The starting design was a 94-residue minibinder against DNA polymerase III subunit chi from Rhodobacterales. All structures and binding effects described here were inferred by computation, not observed.

Target sequence: MRRVSEVYFYHLTRQRVDQALRPLLSKCLANGWRVVIRGREAAEIQQLDDALWQGPAEEFLPHGLAGAAQEADQPVLLTLEGHEAPHDCLICIGGSAVTADEVLSSKRVCILFQDDNGQHMQNARAQWKSLTEAGIAAKYWSQAQGNWTLQTEKEASNA

Starting design: MRLRDALSPEEVEEFKRLSRELAEIVERELKIEAFARFIVGYVKSEELSKDFMRRMGILLELGRALAKENPRARELYERLKELFEKIERAYERQ

The predicted pose of the binder on its target:
Amino acid sequence: MRRVSEVYFYHLTRQRVDQALRPLLSKCLANGWRVVIRGREAAEIQQLDDALWQGPAEEFLPHGLAGAAQEADQPVLLTLEGHEAPHDCLICIGGSAVTADEVLSSKRVCILFQDDNGQHMQNARAQWKSLTEAGIAAKYWSQAQGNWTLQTEKEASNA
Amino acid sequence: MRLRDALSPEEVEEFKRLSRELAEIVERELKIEAFARFIVGYVKSEELSKDFMRRMGILLELGRALAKENPRARELYERLKELFEKIERAYERQ
């Protein structure tokens, strides 16, 4: 079956980013995927690292920060924009951007953004526009009614 | 500081082998995906950092939980605990 490169937009209205990430990361890891999480601000990435350490040890998600000696062995790698690392899945947080080429070279791209009536939502709208104008298939998920529900989608096209 | 600053050469190789084996049991029994690869990355680097100590702490905590019902995990946990106590003492002195 031909792989269809898609980007998934997750509009968070009920959870912190770390809470939304946990089930997503669990699914990625169960697929055997290497995950890169990309953020814009070092403080935000450090806060995510701290948050992923919380909880019972039996629920631990193996992860680490980019730049350490163990980077190549991390199943989930926390990075900033501009850091290149091999991955199957790219997850963008904090308004970080992804290019159409990155979507096409990944098995999955996810963009998580908070409902801030501001820069995060503006960045998500700009990314939707740029990626769909480039012909990338996209799906938009919202949790406004509790569970994640598909709100809008755009099929792949010849740009 | 490095593992060889806290352990003999023979103990370093033992620590690496036992850590990998216990992590494999943890991954299989507790379904913590990619856990063995994650642990192996830390032990092969041999650097004793705050991050290393946290990761080995998780391995030992999970190994202790498994030791109650898994005889091999118990054997690995008990020996690794002894080696890790040497590592902790060395790390705390730097």
């Amino acid at each position: 079956m031909r792989r269809v490169s898609e980007v998934y937009f997750y509009h968070l209205t009920r959870q912190r980013v770390d809470q939304a990430l946990r089930p997503l990361l669990s699914k990625c890891l169960a697929n055997g995927w290497r995950v890169v999480i990309r953020g814009r601000e070092a403080a935000e990435i450090q806060q995510l690292d701290d948050a992923l350490w919380q909880g019972p040890a039996e629920e631990f998600l193996p992860h680490g920060l980019a730049g350490a000696a163990q980077e190549a062995d991390q199943p989930v790698l926390l990075t900033l924009e501009g850091h290149e690392a091999p991955h199957d899945c790219l997850i963008c947080i904090g308004g970080s951007a992804v290019t159409a080429d990155e979507v096409l070279s990944s098995k999955r791209v996810c963009i998580l953004f908070q409902d801030d009536n501001g820069q995060h939502m503006q960045n998500a709208r700009a990314q939707w526009k740029s990626l769909t104008e480039a012909g990338i298939a996209a799906k938009y998920w919202s949790q406004a009614q509790g569970n994640w529900t598909l709100q809008t989608e755009k099929e792949a096209s010849n740009a | 500081m490095r593992l060889r600053d806290a352990l003999s050469p023979e103990e370093v190789e033992e620590f690496k082998r036992l850590s990998r084996e216990l992590a494999e049991i943890v991954e299989r029994e507790l379904k913590i995906e990619a856990f063995a690869r994650f642990i192996v990355g830390y032990v092969k680097s041999e650097e004793l950092s705050k991050d290393f100590m946290r990761r080995m702490g998780i391995l030992l905590e999970l190994g202790r939980a498994l030791a109650k019902e898994n005889p091999r995990a118990r054997e690995l946990y008990e020996r690794l605990k002894e080696l890790f106590e040497k590592i902790e003492r060395a790390y705390e002195r730097q």

The binder met the target through a loop and its second and third helices. In the loop, Ile32 lay against target Glu58 and Pro62, Glu33 against target Leu29 and Ala30, and Ala34 against target Pro75. Helix 2 set Phe38 among target Phe60, Pro62, His63, Gln74 and Pro75, while Tyr42, Lys44 and Ser45 made polar contacts nearby. From helix 3, Arg54, Arg55 and Ile58 gathered around target Trp53, and Glu61 and Leu62 rested on target Ala57.

Each step mutated the parent sequence, meaning the best design up to that point.

## Step 1: positions 54 and 62

Arg54 to Ile with Leu62 to Asp left a far weaker predicted binder. These helix 3 residues had covered target Trp53, Ala57 and Glu58, but the variant could not be placed reliably. Putting a carboxylate beside target Glu58 may have exchanged packing for repulsion.

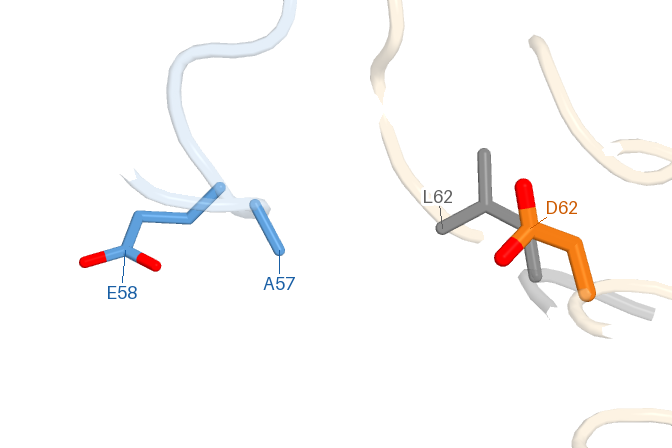
Leu62 to Asp, with the old side chain gray, the new one orange, and target Ala57 and Glu58 blue. Each close-up shows one of several predicted models, with close polar atoms joined by dashes; the text counts only contacts that most of the models share.

## Step 2: positions 34 and 42

With Ala34 to Ile and Tyr42 to Ile in place, the design was predicted to bind worse. Ile34 still met target Pro75, but Ile42, lacking a hydroxyl, lost the hydrogen bond to target Gln74 and only grazed Gln70. Binder Ser45 and Arg55 also lost hydrogen bonds, suggesting a loosened polar network.

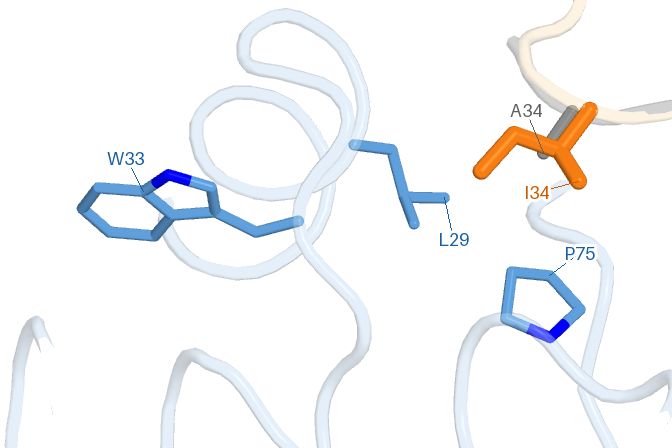
Ala34 to Ile, with target Leu29, Trp33 and Pro75.

## Step 3: positions 54 and 65

Arg54 to Lys and Ala65 to Met gave a better predicted binder than the parent sequence. Lys54 kept the positive charge and the contact with target Trp53. Further along helix 3, Met65 just reached target Glu58, where alanine had made no steady contact. So small a change did not clearly explain the gain. Both mutations were carried forward.

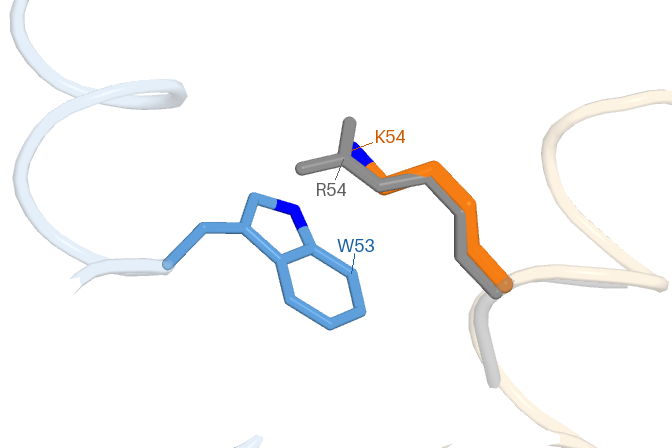
Arg54 to Lys beside target Trp53.

## Step 4: positions 33 and 41

In the model, Glu33 to Ala and Gly41 to Pro appeared to leave the design far better at binding. Ala33 kept target Leu29, gave up Ala30 and removed a charge from a nonpolar spot. Pro41 rested on target Gln70 and Asp73, which glycine had only brushed, and its ring may also have stiffened the backbone.

Binder Phe38 gained target Trp53 while leaving Gln74 and Pro75, and binder Phe35 left target Phe60. Binder Tyr42 and Arg55 gained hydrogen bonds to target Gln70 and Gln74, respectively. Both mutations entered the parent sequence, their separate contributions unresolved.

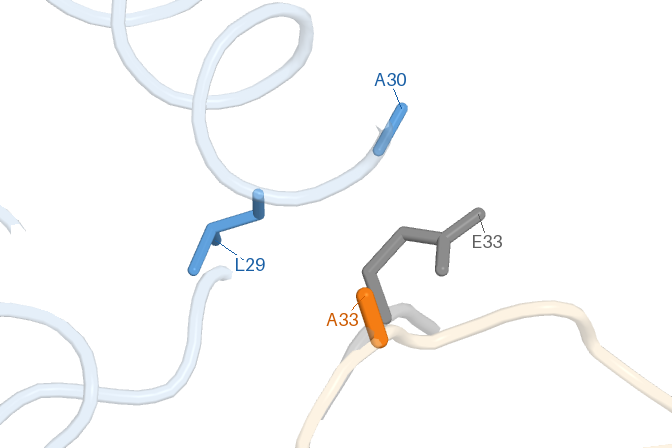
Glu33 to Ala beside target Leu29 and Ala30.

## Step 5: positions 54 and 61

Lys54 to Arg with Glu61 to Lys left an about equally good predicted binder. Arg54 stayed on target Trp53 and added a salt bridge to Asp49, for no net gain. Lys61 lay on target Ala57 as glutamate had, so reach may have mattered more than charge there. Neither mutation was kept.

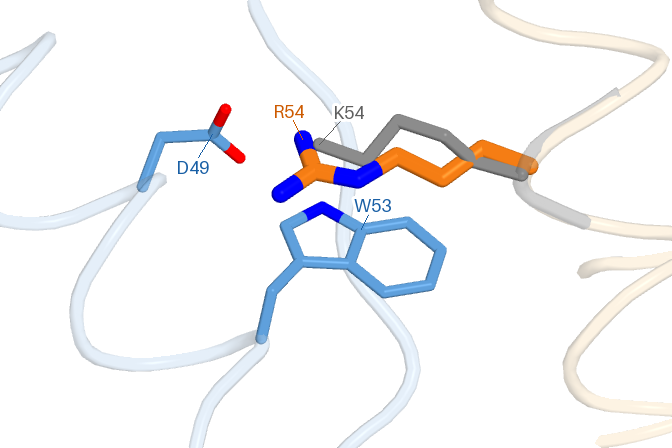
Lys54 to Arg, with target Asp49 and Trp53.

## Step 6: positions 33 and 38

With Ala33 to Gln and Phe38 to His, the design was expected to bind worse. Gln33 only skimmed target Leu29 and Ala30. His38 kept target Phe60 and Pro62 and gained Pro75, but lost Trp53 and His63. Both mutations brought polar groups to largely nonpolar surfaces, a plausible cost.

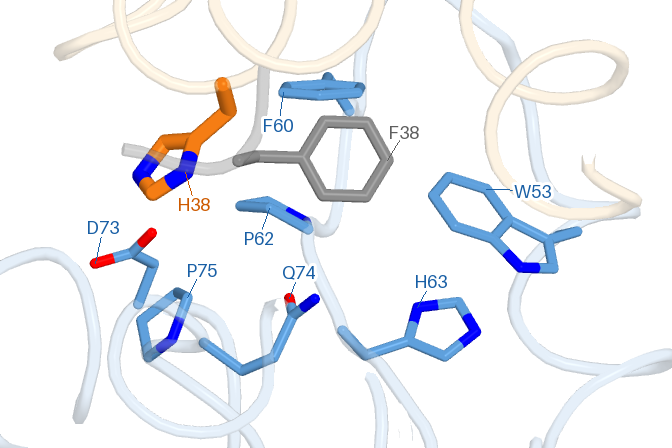
Phe38 to His among target Trp53, Phe60, Pro62, His63 and Pro75.

## Step 7: positions 38 and 61

Phe38 to Met and Glu61 to Asp gave a poorer predicted binder than the parent sequence. Met38 held target Phe60 and Pro62 but not Trp53 or His63, suggesting that a flexible chain could not replace the flat ring. The shorter Asp61 hardly reached target Ala57.

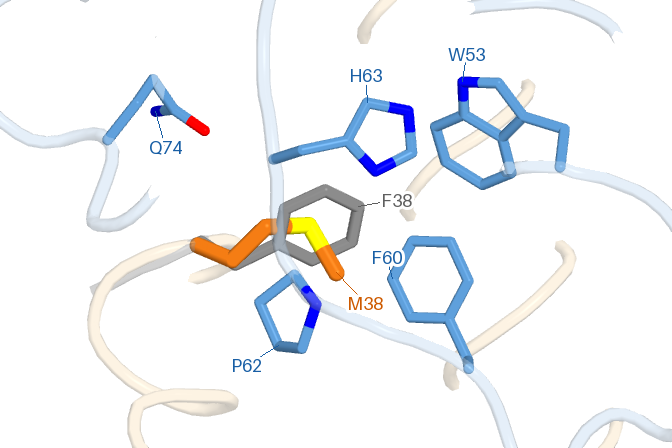
Phe38 to Met among target Trp53, Phe60, Pro62 and His63.

## Step 8: positions 32 and 38

In the model, Ile32 to Leu and Phe38 to Arg left the design far worse at binding. No dependable arrangement emerged. The swap at Ile32, which had touched target Glu58 and Pro62, was conservative, so a charge in the hydrophobic seat of Phe38 seemed the likelier cause.

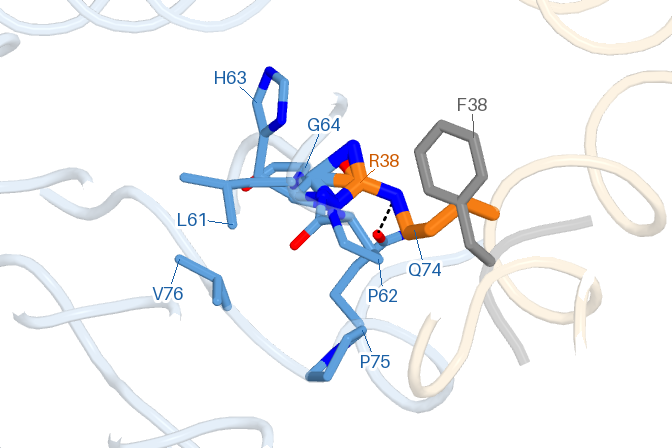
Phe38 to Arg, with target Pro62, His63, Gln74 and Pro75.

## Step 9: positions 42 and 55

Tyr42 to His with Arg55 to His left a much weaker predicted binder. His42 lay against target Gln70 without the former hydrogen bond. His55 settled on target Trp53, losing arginine's bonds to Gln74 and the His63 backbone. Histidine was probably too short to make these links.

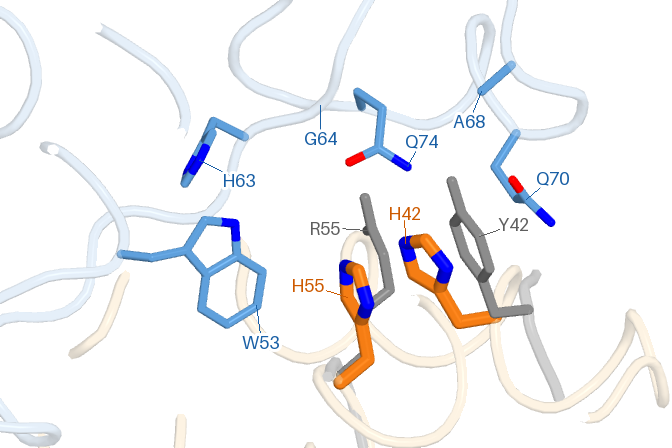
Tyr42 to His and Arg55 to His, with target Trp53, His63, Gln70 and Gln74.

## Step 10: positions 37 and 62

With Arg37 to Asn and Leu62 to Trp in place, computed binding was worse. On helix 2, Asn37 kept the hydrogen bond to the target Asp73 backbone, added a backbone bond to Gln74 and removed a positive charge near target Arg34. Trp62 traded target Glu58 for Phe60, while binder Ile32 lost target Glu58 and binder Glu61 lost target Ala57. Crowding by the indole may have outweighed any benefit at position 37.

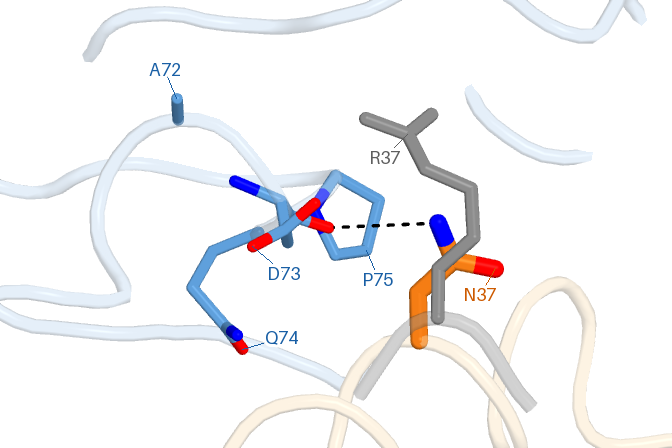
Arg37 to Asn beside target Asp73 and Gln74.

## Step 11: positions 33 and 61

Ala33 to Ile and Glu61 to Asp made a poorer modelled binder than the parent sequence. Ile33 covered target Ala30 as well as Leu29, but Asp61 made no lasting contact. As in step 7, shortening this side chain may have cost useful packing on target Ala57.

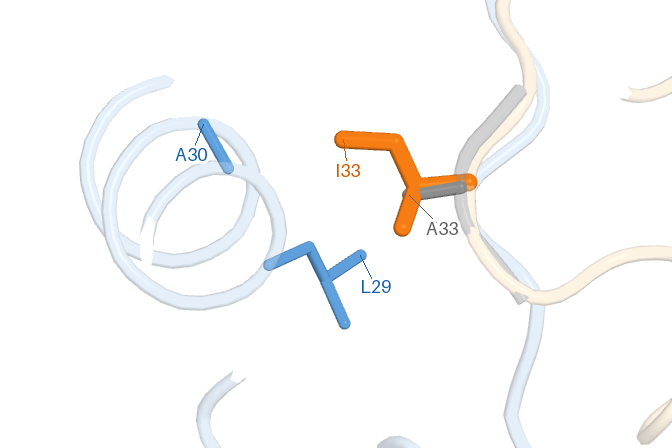
Ala33 to Ile beside target Leu29 and Ala30.

## Step 12: positions 38 and 42

In the model, Phe38 to Leu and Tyr42 to Lys appeared to leave binding far worse. Leu38 fell short of target Trp53, and Lys42 only grazed Gln70, with no hydrogen bond. Binder Arg55 also lost the target His63 backbone. A new salt bridge from binder Lys54 to target Asp49 evidently did not compensate.

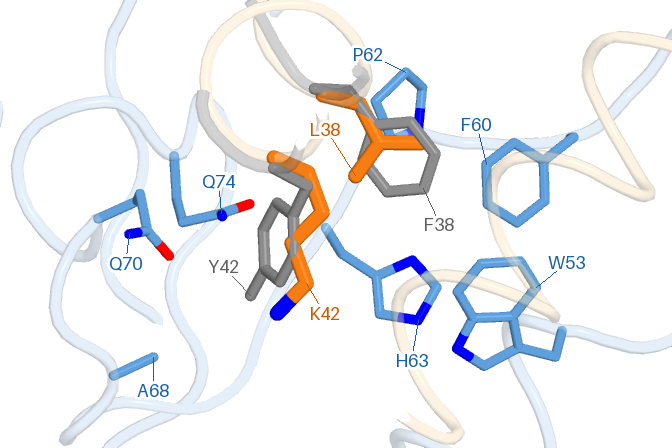
Phe38 to Leu and Tyr42 to Lys, with target Trp53, Phe60, His63 and Gln70.

## Step 13: positions 54 and 65

Lys54 to Leu with Met65 to Ala left a far weaker predicted binder. Leu54 still lay on target Trp53, though without a charge. Met65 had sat firmly against target Glu58 in this parent sequence, and alanine scarcely reached it, which plausibly contributed.

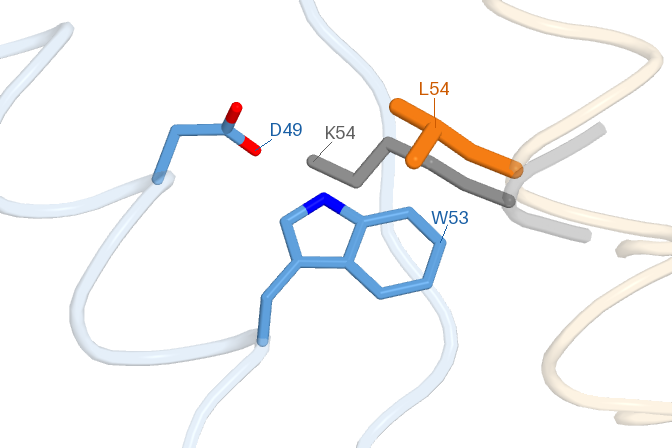
Lys54 to Leu, with target Asp49 and Trp53.

## Step 14: positions 37 and 54

With Arg37 to Ala and Lys54 to Leu, the design was predicted to bind worse. Ala37 shed the like charge near target Arg34, but also the hydrogen bond to the Asp73 backbone. Leu54 again kept target Trp53. The milder drop than in step 13 suggested that, alongside Leu54, losing Met65 cost more than losing Arg37.

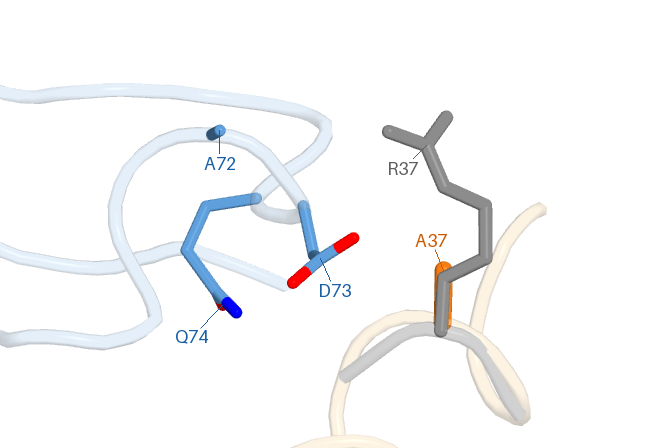
Arg37 to Ala beside target Ala72, Asp73 and Gln74.

## Step 15: positions 37 and 54

Arg37 to Trp and Lys54 to Ile gave a far poorer predicted binder than the parent sequence. The placement was too uncertain to read contacts. Tryptophan may have been too bulky beside target Asp73, and branched isoleucine may have suited helix 3 poorly beside target Trp53.

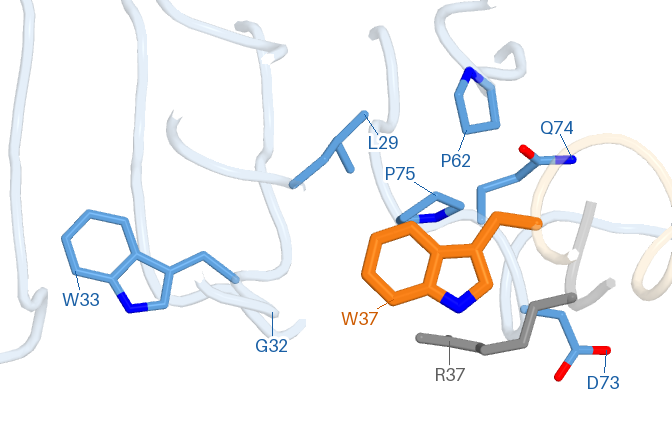
Arg37 to Trp, with target Trp33, Asp73, Gln74 and Pro75.

## Step 16: positions 38 and 41

In the model, Phe38 to Tyr and Pro41 to Asp left the design much worse at binding. Tyr38 lost target Trp53 and hydrogen-bonded to the His63 backbone, while binder Arg55 lost its own bond there. Asp41 left target Gln70 and put a negative charge against Asp73, a likely repulsion.

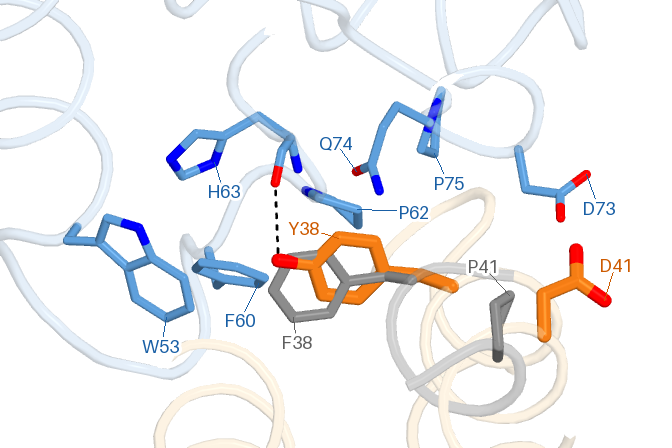
Phe38 to Tyr and Pro41 to Asp, with target Trp53, His63 and Asp73.

## Step 17: positions 38 and 54

Phe38 to Met with Lys54 to Met left a weaker predicted binder. Met54 preserved the contact with target Trp53, but Met38 again missed Trp53 and His63, and binder Tyr42 lost its hydrogen bond to target Gln70. The echo of step 7 supported a role for the phenyl ring.

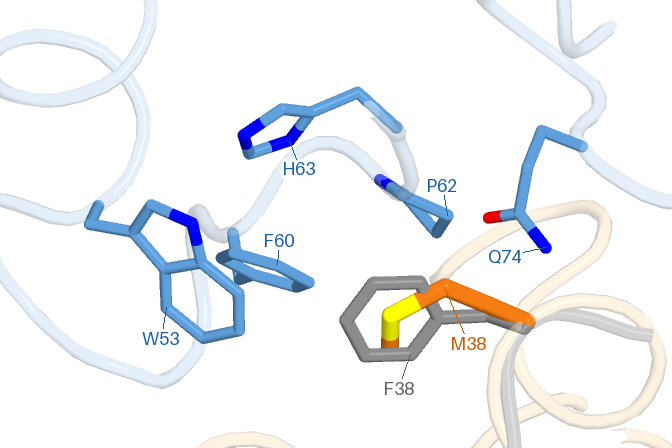
Phe38 to Met, with target Trp53, Phe60, Pro62 and His63.

## Step 18: positions 38 and 41

With Phe38 to Arg and Pro41 to Asp in place, predicted binding was far worse. As in step 8, a variant carrying Arg38 found no reliable placement. A charge in the hydrophobic patch and an acid near target Asp73 could both have contributed.

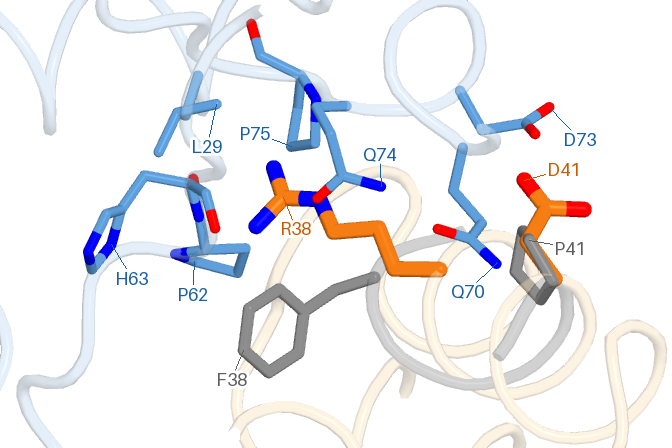
Phe38 to Arg and Pro41 to Asp laid onto the parent's pose, with target Pro62, His63, Gln70 and Asp73.

## The resulting design

The best design came from step 4 and carried Glu33 to Ala, Gly41 to Pro, Arg54 to Lys and Ala65 to Met. It was predicted to bind far better than the start, with a confidently modelled interface.

Final design: MRLRDALSPEEVEEFKRLSRELAEIVERELKIAAFARFIVPYVKSEELSKDFMKRMGILLELGRMLAKENPRARELYERLKELFEKIERAYERQ

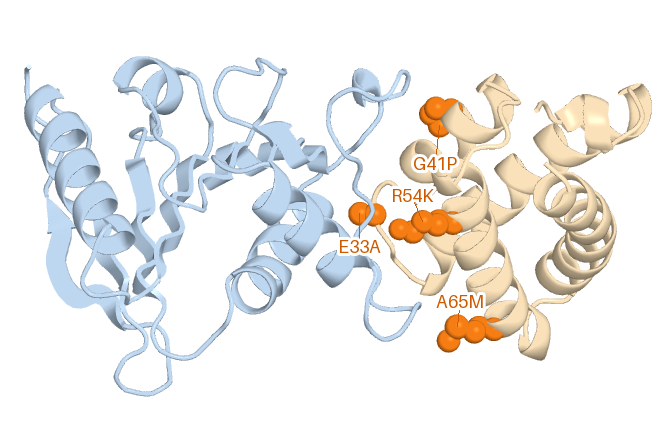
The whole final complex, with the target pale blue, the binder pale orange and side chains that differ from the start as orange spheres.

## What the predictions favored

Because mutations came in pairs, preferences at single positions remained inferences. At the centre, the predictions favored phenylalanine at binder position 38, spanning target Trp53, Phe60, Pro62 and His63, with nonpolar Ile32, Ile58 and Leu62 nearby. They favored long hydrogen-bonding side chains around it: Tyr42 for target Gln70, Arg55 for target Gln74 and the His63 backbone, and Arg37 for the target Asp73 backbone.

At the edges, they favored a small Ala33 on target Leu29, Pro41 on target Gln70 and Asp73, and lysine or arginine at position 54 on target Trp53. Reach seemed useful along helix 3, with glutamate or lysine at position 61 for target Ala57 and Met65 for target Glu58.

The predictions argued against replacing binder Phe38, above all with arginine, and against aspartate at positions 41 and 62, which faced target acids. They also disfavored shorter side chains at 42, 55, 61 and 65, tryptophan at 37 or 62, and purely hydrophobic residues at 54.